The target is a MafI family immunity protein from Pseudomonadota, with the sequence: MFANRIREFGKAFEGRLEPFLLEGALDYINFNEEPLAFEILCEHICEYDVQLSQTEYDEAIALAKHMGLDVLDVPYKHLTSLIV

The starting design is an antibody Fv, numbered sequentially along each chain: VH: EVQLVQSGAEVKKPGSSVKVSCKASGYTFIGLGMHWVRQAPGQGLEWIGEIYPSGKFTNYNQKFKDRATLTVDKSTSTAYMELSSLRSEDTAVYYCARLVLDLEERTVNVIWGQGTLVTVSS VL: DIQMTQSPSSVSASVGDRVTITCKASQGISSLRAWYQQKPGKSPKLLIYAPYKLQSGVPSRFSDSGSGTDFTLTISSLQPEDFATYFCQQKYSSRYTFGGGTKVEIK

This is the structural model for those sequences.
Amino acid sequence: MFANRIREFGKAFEGRLEPFLLEGALDYINFNEEPLAFEILCEHICEYDVQLSQTEYDEAIALAKHMGLDVLDVPYKHLTSLIV
Amino acid sequence: EVQLVQSGAEVKKPGSSVKVSCKASGYTFIGLGMHWVRQAPGQGLEWIGEIYPSGKFTNYNQKFKDRATLTVDKSTSTAYMELSSLRSEDTAVYYCARLVLDLEERTVNVIWGQGTLVTVSS
Amino acid sequence: DIQMTQSPSSVSASVGDRVTITCKASQGISSLRAWYQQKPGKSPKLLIYAPYKLQSGVPSRFSDSGSGTDFTLTISSLQPEDFATYFCQQKYSSRYTFGGGTKVEIK
Repeated sequence: MFANRIREFGKAFEGRLEPFLLEGALDYINFNEEPLAFEILCEHICEYDVQLSQTEYDEAIALAKHMGLDVLDVPYKHLTSLIV
Repeated sequence: EVQLVQSGAEVKKPGSSVKVSCKASGYTFIGLGMHWVRQAPGQGLEWIGEIYPSGKFTNYNQKFKDRATLTVDKSTSTAYMELSSLRSEDTAVYYCARLVLDLEERTVNVIWGQGTLVTVSS
Repeated sequence: DIQMTQSPSSVSASVGDRVTITCKASQGISSLRAWYQQKPGKSPKLLIYAPYKLQSGVPSRFSDSGSGTDFTLTISSLQPEDFATYFCQQKYSSRYTFGGGTKVEIK
């Protein structure tokens, strides 16, 4: 259910993250590790200081909530500082 | 080639602070977070925390959040771990460590520093 | 907080023996786990980074298995260079927890 939505979210970062980092994170979906894939992707966004639109931020938080991830914890709490 | 080189051993008195450095060479400063882990004599590994390469974001083990400070100096590719209010129980080897991705080989590795012995004694 | 219980704490074994080391997490839904080997005076070395992969240069006699919160490292036929201490590690909700270690000694 979340695999396609995580992949669509990840597509927004083509050109803003090194391809091997984006591919490496999304590859965990192929091992049935959707929450981990998303966590790693968000960690990369933070690590490379990738600027987010409000729309991108809102989608990230919606995905985290739907997967039962704690949006007040690392890495999701750091995403707010990346909104432009 | 990725290397992490740490500062030398330290002897400290209780109540003081220590700051351990971890210099990265190669391309290790861009990528996944830098982790700090300690190992007391004859004991297991204990995660202290991580700092992201930008230096803006930290994540601490709750046990250490009030005494540990992780920083980076991007201009020198050096990470630092400072531990304050030292006690004898803080005697340990302190390691920095980092995940490295290799897309060509489709592998993950963890690169460890050589360790820094910190001895806290009266 | 998550606790990792690693057992046994030590094992005496001979070359050629099968050695099994178990880690049990008190909680966890992520399969991001790892196994490390550490020899005296040295930094830990990554052996297996779950969910699937031996590190380059790690012999195929090392394998990982597990479900839920239980993970097992197996050394199918112990070699002289395998006498070391082994640690499991889990990442869950941005927390990293190590097991207490298992020392594999010459019998």

All structures and outcomes described here are computed predictions, and none has been measured.

The first round makes the heavy-chain mutation F57H in CDR-H2, where the phenylalanine rests against target C46 and H78. The variant underperforms the starting design in silico and is set aside. Histidine reaches the same residues, but the pose shifts, forming new contacts with target I40, E43 and E47 while separating heavy-chain I30 from target Y48. This patch probably suits a larger, less polar ring.

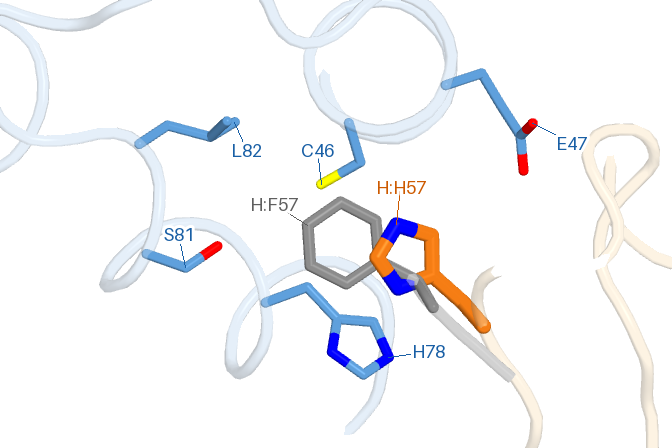
Heavy-chain F57H near target C46, H78 and S81, with the old side chain in gray, the new one in orange and target residues in blue. Throughout, dashed lines are the polar contacts of just the one model drawn; some don't hold up in repeat predictions, and the text doesn't count them.

Heavy-chain L32N replaces a CDR-H1 leucine that lies against target H44. In silico it performs about as well as the starting design, which is retained. The asparagine only grazes target Y28 and I40, and the shifted pose gives up packing on target C46, E47 and Y48. The contacts do not explain why these losses cost so little.

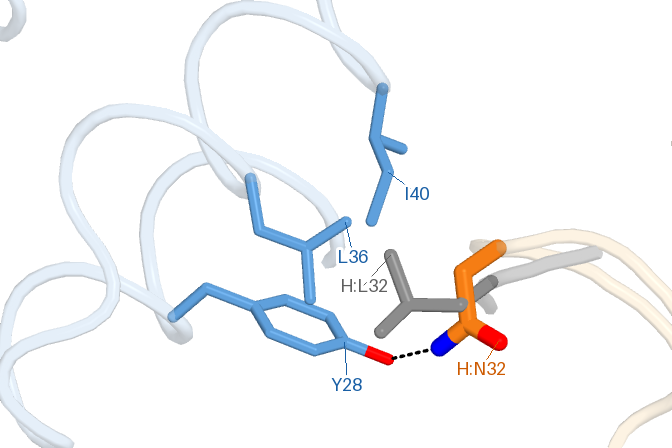
Heavy-chain L32N with target Y28, L36 and I40, the old binder superimposed on the new pose.

The third round combines heavy-chain L103Q in CDR-H3 with light-chain S94M/R95K in CDR-L3. The leucine contacts target F20, the serine hydrogen-bonds to the backbone of target V74, and the arginine lightly touches target D73. The combination underperforms the starting design and is dropped. Methionine lies against target D73 and V74 without the hydrogen bond, while neither glutamine nor lysine finds a steady partner in the shifted pose. Any of these losses could be responsible.

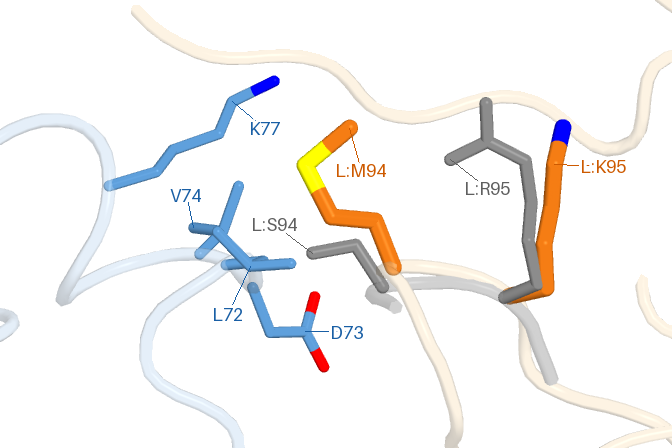
Light-chain S94M/R95K with target D73 and V74, the old binder superimposed on the new pose.

Next, heavy-chain Y52F/L101P is joined with light-chain S31R. The CDR-H2 tyrosine packs against target C46, E47 and H78, and the CDR-H3 leucine against target F20, whereas the CDR-L1 serine has no stable contact. This variant underperforms the starting design by a wide margin, and it cannot be placed reliably on the target. A missing hydroxyl, a proline-constrained loop and a bulky new charge are all possible causes.

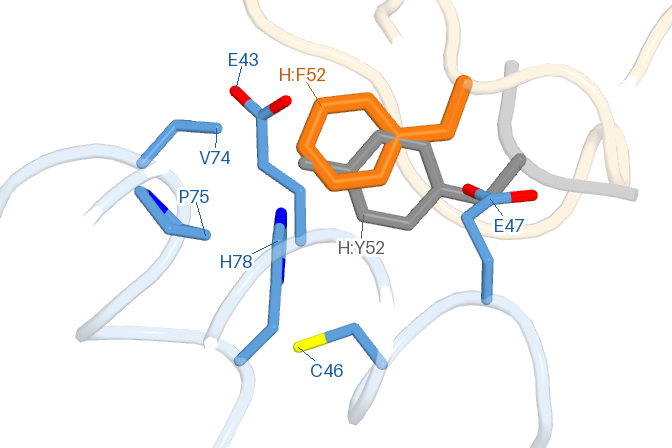
Heavy-chain Y52F with target C46, E47 and H78.

Heavy-chain Y52R changes only that tyrosine, the ring lying on target C46, E47 and H78. It greatly underperforms the starting design in silico, and no dependable binding mode emerges. Although arginine might seem a match for the nearby acids, the site appears to need aromatic packing that a flexible, charged side chain cannot supply.

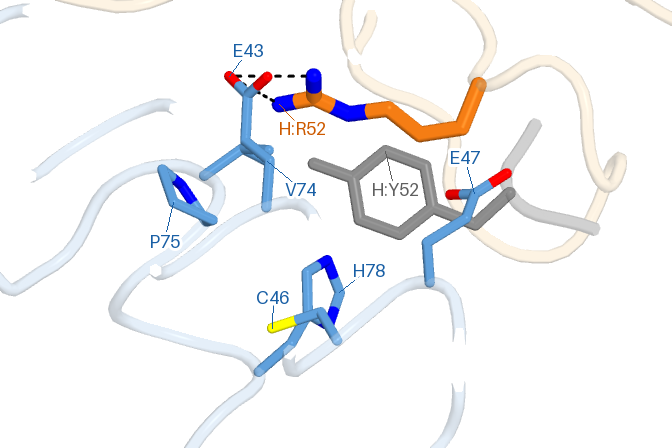
Heavy-chain Y52R with target E43, C46, E47 and H78.

In the sixth round, heavy-chain T58S removes a methyl group from a CDR-H2 residue that just brushes target H78. The result is essentially level with the starting design, which stays in place. Serine makes no lasting contact, suggesting that the marginal touch contributes little.

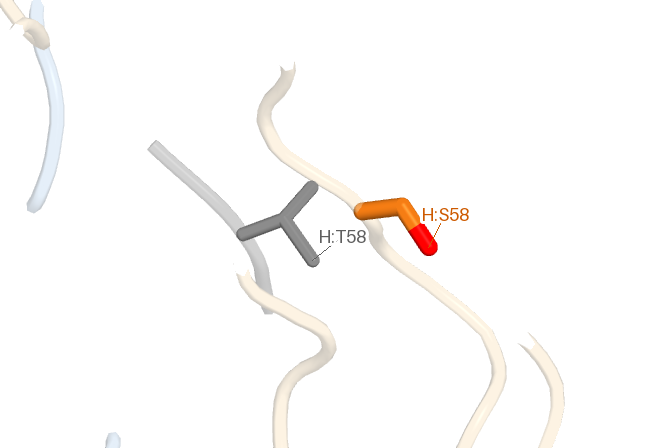
Heavy-chain T58S, with no target residue near enough to be drawn.

Heavy-chain L32E puts an acid in place of the CDR-H1 leucine that contacts target H44. It outperforms the starting design in silico and becomes the best design so far. The glutamate sits near target E47, a pairing of like charges that does not itself explain the gain. The pose shifts, however, and light-chain S94 now hydrogen-bonds to target E43 and, through its backbone, to target E39. The benefit may lie in this repositioning. Removing leucine seems insufficient, since asparagine brings no improvement.

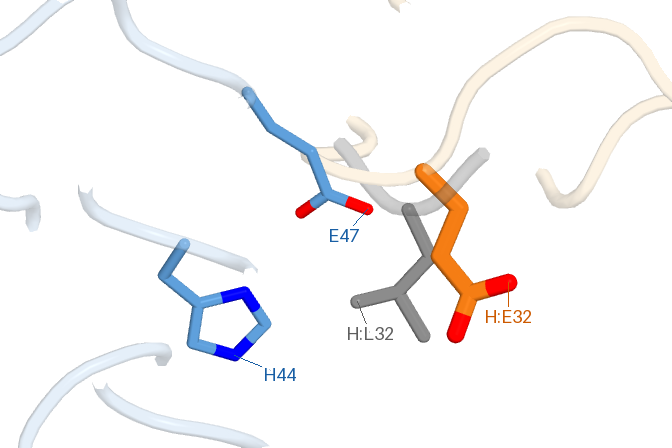
Heavy-chain L32E with target H44 and E47.

On this background, heavy-chain K56Q is combined with light-chain K91R/S93G. The CDR-H2 lysine forms a salt bridge with target D49, the CDR-L3 lysine forms one with target E43, and the serine backbone hydrogen-bonds to target E39. The variant falls far short of the best design so far and yields no trustworthy pose. Neutralizing a charge, reshaping another or loosening CDR-L3 could each disturb recognition of this acidic surface, and their effects cannot be separated.

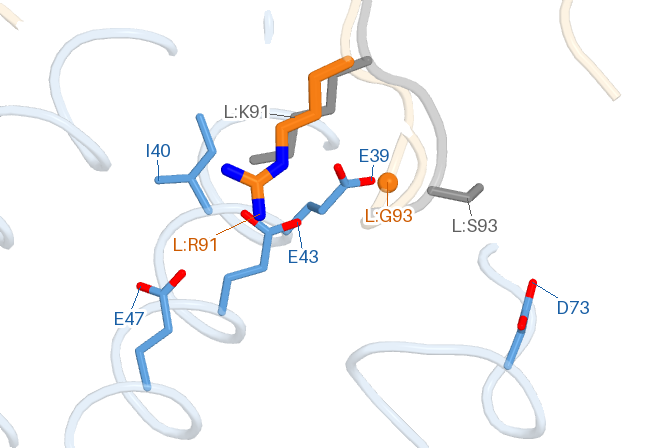
Light-chain K91R/S93G with target E39 and E43, the variant superimposed on the earlier pose.

The ninth round tests heavy-chain K56R, preserving the positive charge that pairs with target D49. The variant roughly matches the best design so far and is not adopted. Arginine keeps the salt bridge, packs against target D49 and hydrogen-bonds to the backbone of target S81. Either basic residue apparently serves, and the added contacts bring no clear advantage here.

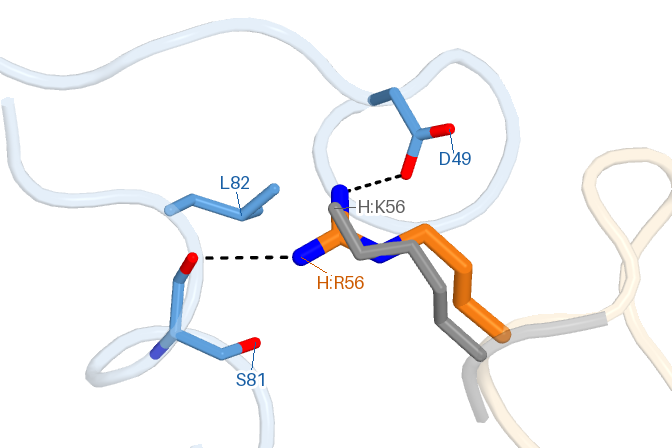
Heavy-chain K56R with target D49, S81 and L82.

Heavy-chain K56R/T58G is then paired with light-chain Y49F. The lysine bridges to target D49, the threonine grazes target H78, and the framework tyrosine has no persistent target contact. Together the mutations outperform the best design so far, and all three are carried forward. Arginine again engages target D49 and S81, while glycine stays marginal and phenylalanine has no steady partner. Light-chain Y52 gains packing on target F31 and E33, although light-chain S94 loses its backbone bond to target E39. Since K56R alone is neutral, the gain presumably involves one or both of its companions, perhaps through small adjustments of the loops.

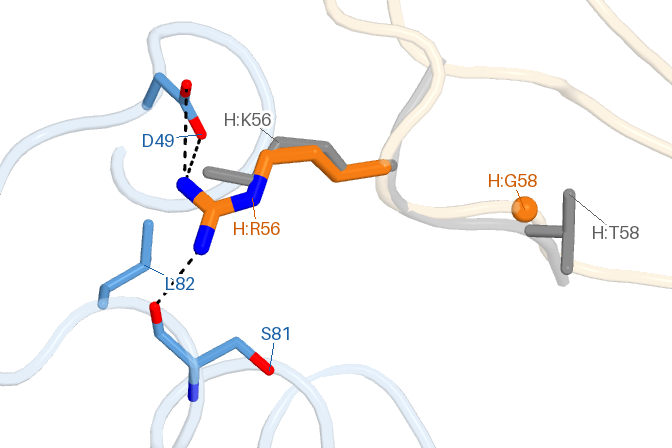
Heavy-chain K56R/T58G with target D49, S81 and L82.

Light-chain R95T replaces the CDR-L3 arginine, which by now forms a salt bridge with target D73. It underperforms heavily in silico and is discarded. Threonine has no stable contact, and light-chain S31 and Y52 lose a hydrogen bond and packing, respectively, with target E33. The salt bridge likely helps to seat the light chain as a whole.

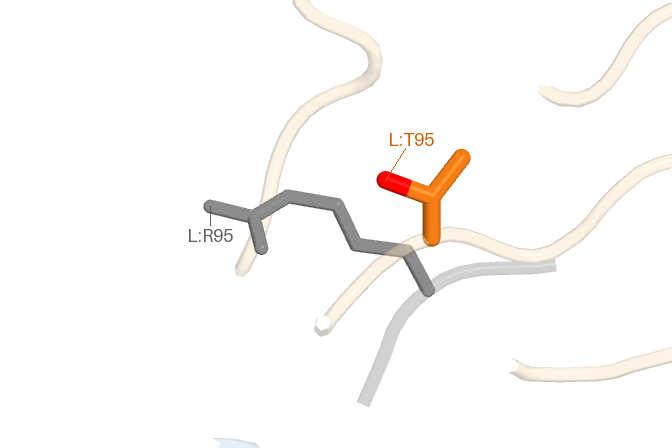
Light-chain R95T, with the old binder superimposed on the new pose and no target residue near enough to be drawn.

At the adjacent position, light-chain S94N alters a serine that hydrogen-bonds to target E43 and rests on target V74. This mutation underperforms the best design so far and is not kept. Asparagine packs and hydrogen-bonds with target E39 and V74, but the E43 bond disappears, as does that between heavy-chain N59 and target H78. Packing on target Y28 and F31 rearranges toward light-chain P51, and heavy-chain E32 nears the like-charged target E43. The smaller serine probably fits with less disturbance.

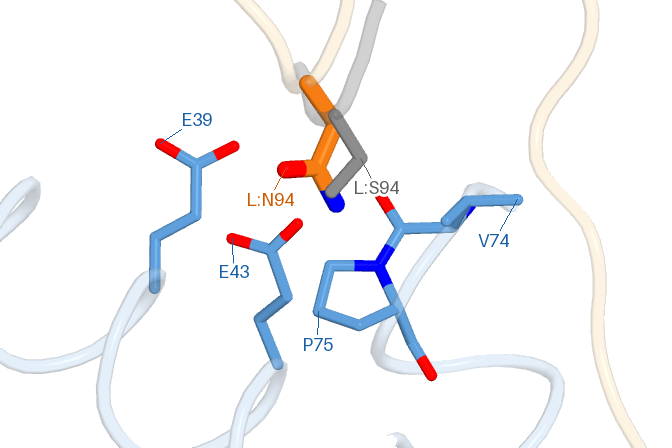
Light-chain S94N with target E39, E43 and V74.

The thirteenth round brings together heavy-chain G31M and light-chain S31N/Y52I. The CDR-H1 glycine skims target E47 and Y48, the CDR-L1 serine hydrogen-bonds to target E33, and the CDR-L2 tyrosine covers target Y28, F31 and E33, also hydrogen-bonding to that glutamate. The variant underperforms severely and is rejected. It adopts a different pose, with methionine against target F20, L21, G24 and H44 and both new light-chain residues disengaged. The new hydrophobic packing seemingly fails to compensate, though no single mutation can be blamed.

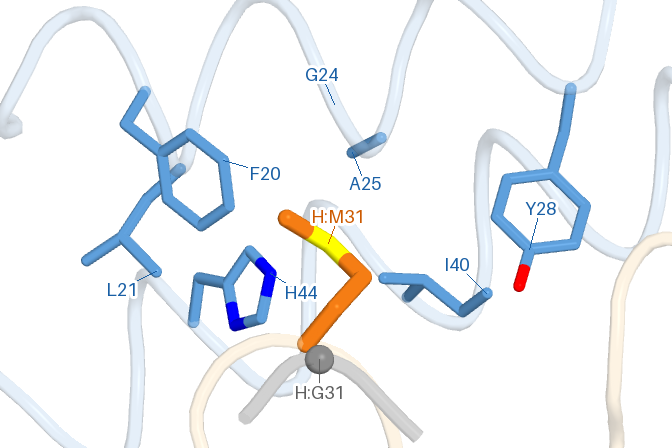
Heavy-chain G31M with target F20, L21, G24 and H44, the old binder superimposed on the new pose.

Heavy-chain G31T/L101V is tried with light-chain S93T. The glycine lightly touches target E47 and Y48, the leucine sits on target F20, and the serine brushes target E39, D73 and V74. In silico the set strongly underperforms the best design so far, and its placement is uncertain. Each new residue branches close to the backbone and might strain its loop, but there are no reliable contacts to confirm this.

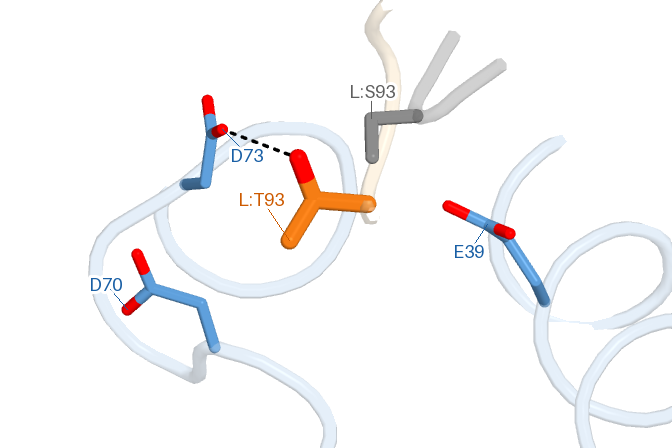
Light-chain S93T with target E39, D70 and D73.

Light-chain S30E changes a CDR-L1 serine that lies against target L36. The variant underperforms by a large margin, leaving the best design so far unchanged. No credible pose is obtained. A plausible reason is that a longer, acidic side chain is poorly accommodated beside the hydrophobic L36 and acidic E39 of the target.

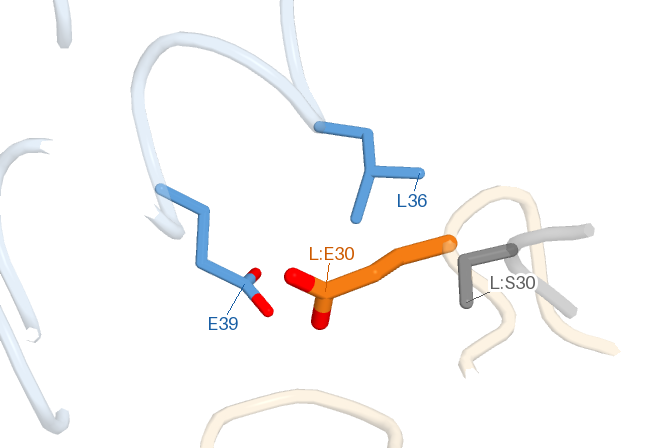
Light-chain S30E with target L36 and E39, the variant superimposed on the earlier pose.

Heavy-chain E32L restores the original leucine, removing the glutamate that sits close to target E47. The reversion greatly underperforms the best design so far, so glutamate stays. Leucine regains its packing on target H44, but heavy-chain R56 loses its hydrogen bond to the backbone of target S81. As in the seventh round, glutamate may act through the overall seating of the antibody, since its local contacts do not account for the preference.

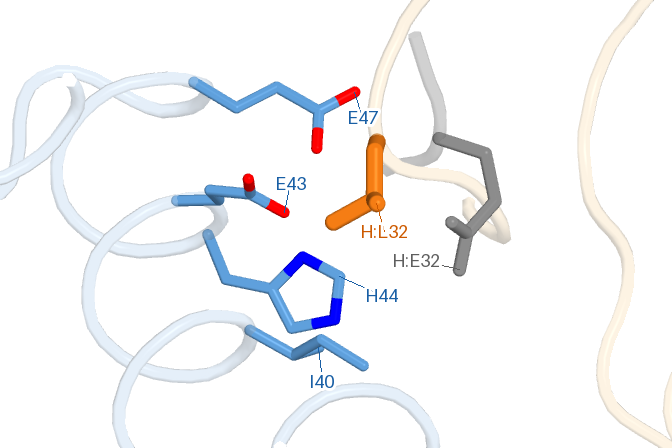
Heavy-chain E32L with target H44 and E47, the old binder superimposed on the new pose.

Heavy-chain E105G removes a CDR-H3 side chain that has no consistent target contact. The mutation outperforms the best design so far in silico and is carried forward. Glycine only grazes target F20 and G24. Light-chain P51 gains packing on target Y28 and F31, while heavy-chain L103 and light-chain Y52 lose theirs on target F20 and E33, respectively. Less negative charge near an acidic target, or greater freedom in the loop, may explain the improvement.

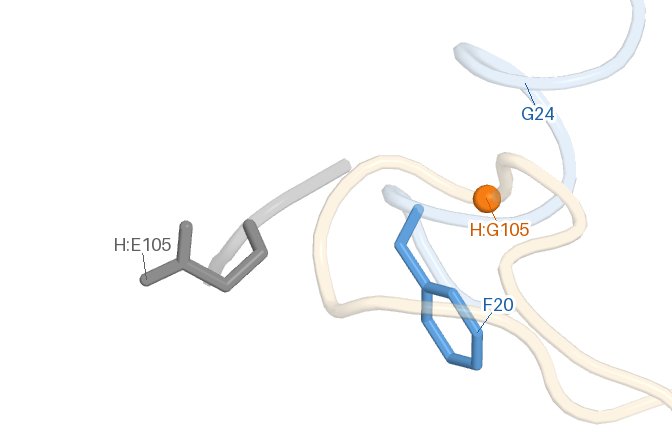
Heavy-chain E105G with target F20 and G24, the old binder superimposed on the new pose.

Light-chain S31T adds a methyl group to the CDR-L1 serine that touches and hydrogen-bonds to target E33. It performs on a par with the best design so far, and serine is retained. Threonine preserves both interactions, which suggests that the shared hydroxyl is the useful feature.

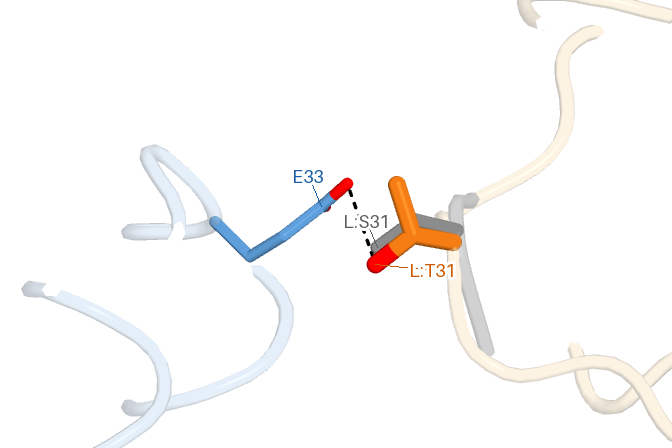
Light-chain S31T with target E33.

The best design overall carries heavy-chain L32E/K56R/T58G/E105G and light-chain Y49F. It far outperforms the starting design in silico, and its interface is predicted with confidence. Its sequence is: VH: EVQLVQSGAEVKKPGSSVKVSCKASGYTFIGEGMHWVRQAPGQGLEWIGEIYPSGRFGNYNQKFKDRATLTVDKSTSTAYMELSSLRSEDTAVYYCARLVLDLEGRTVNVIWGQGTLVTVSS VL: DIQMTQSPSSVSASVGDRVTITCKASQGISSLRAWYQQKPGKSPKLLIFAPYKLQSGVPSRFSDSGSGTDFTLTISSLQPEDFATYFCQQKYSSRYTFGGGTKVEIK

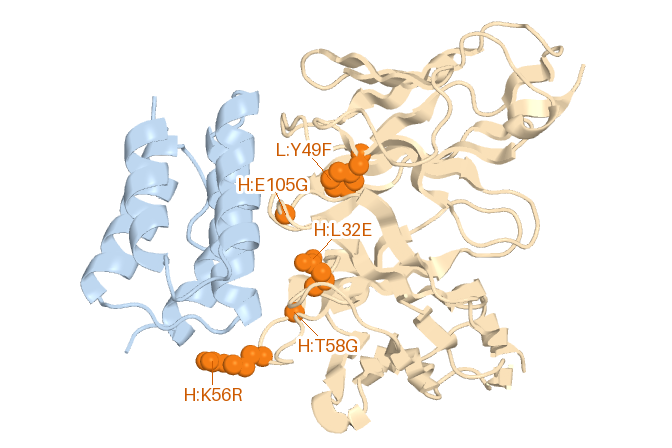
The whole final complex, with the target in pale blue, the binder in pale orange and side chains that differ from the start as orange spheres.

Against this target, the predictions favor a binder that meets exposed acids with well-placed basic and hydroxyl-bearing side chains. Lysine or arginine at heavy-chain position 56 pairs with target D49, light-chain K91 with target E43, and light-chain R95 with target D73, the last being best supported by a single mutation. Serine or threonine at light-chain position 31 suits target E33, and serine is preferred to asparagine at light-chain position 94, beside target E43 and V74.

Predicted binding also favors aromatic rings at heavy-chain Y52 and F57, over the target patch around C46 and H78. In the modelled complex, light-chain L32, P51 and Y52 cover the region of target Y28 and F31, and heavy-chain I30 and L101 cover target F20, though none of these binder positions is tested alone. Glutamate at heavy-chain position 32 and glycine at heavy-chain position 105 are favored for reasons that appear indirect, while heavy-chain G58 and light-chain F49 are supported only in combination with heavy-chain R56.

The predictions disfavor arginine at heavy-chain position 52, histidine at heavy-chain position 57, a return to leucine at heavy-chain position 32, glutamate at light-chain position 30 and loss of the light-chain R95 salt bridge. Enlarging heavy-chain G31 or replacing heavy-chain L101 also warrants caution, although that evidence comes only from combined mutations.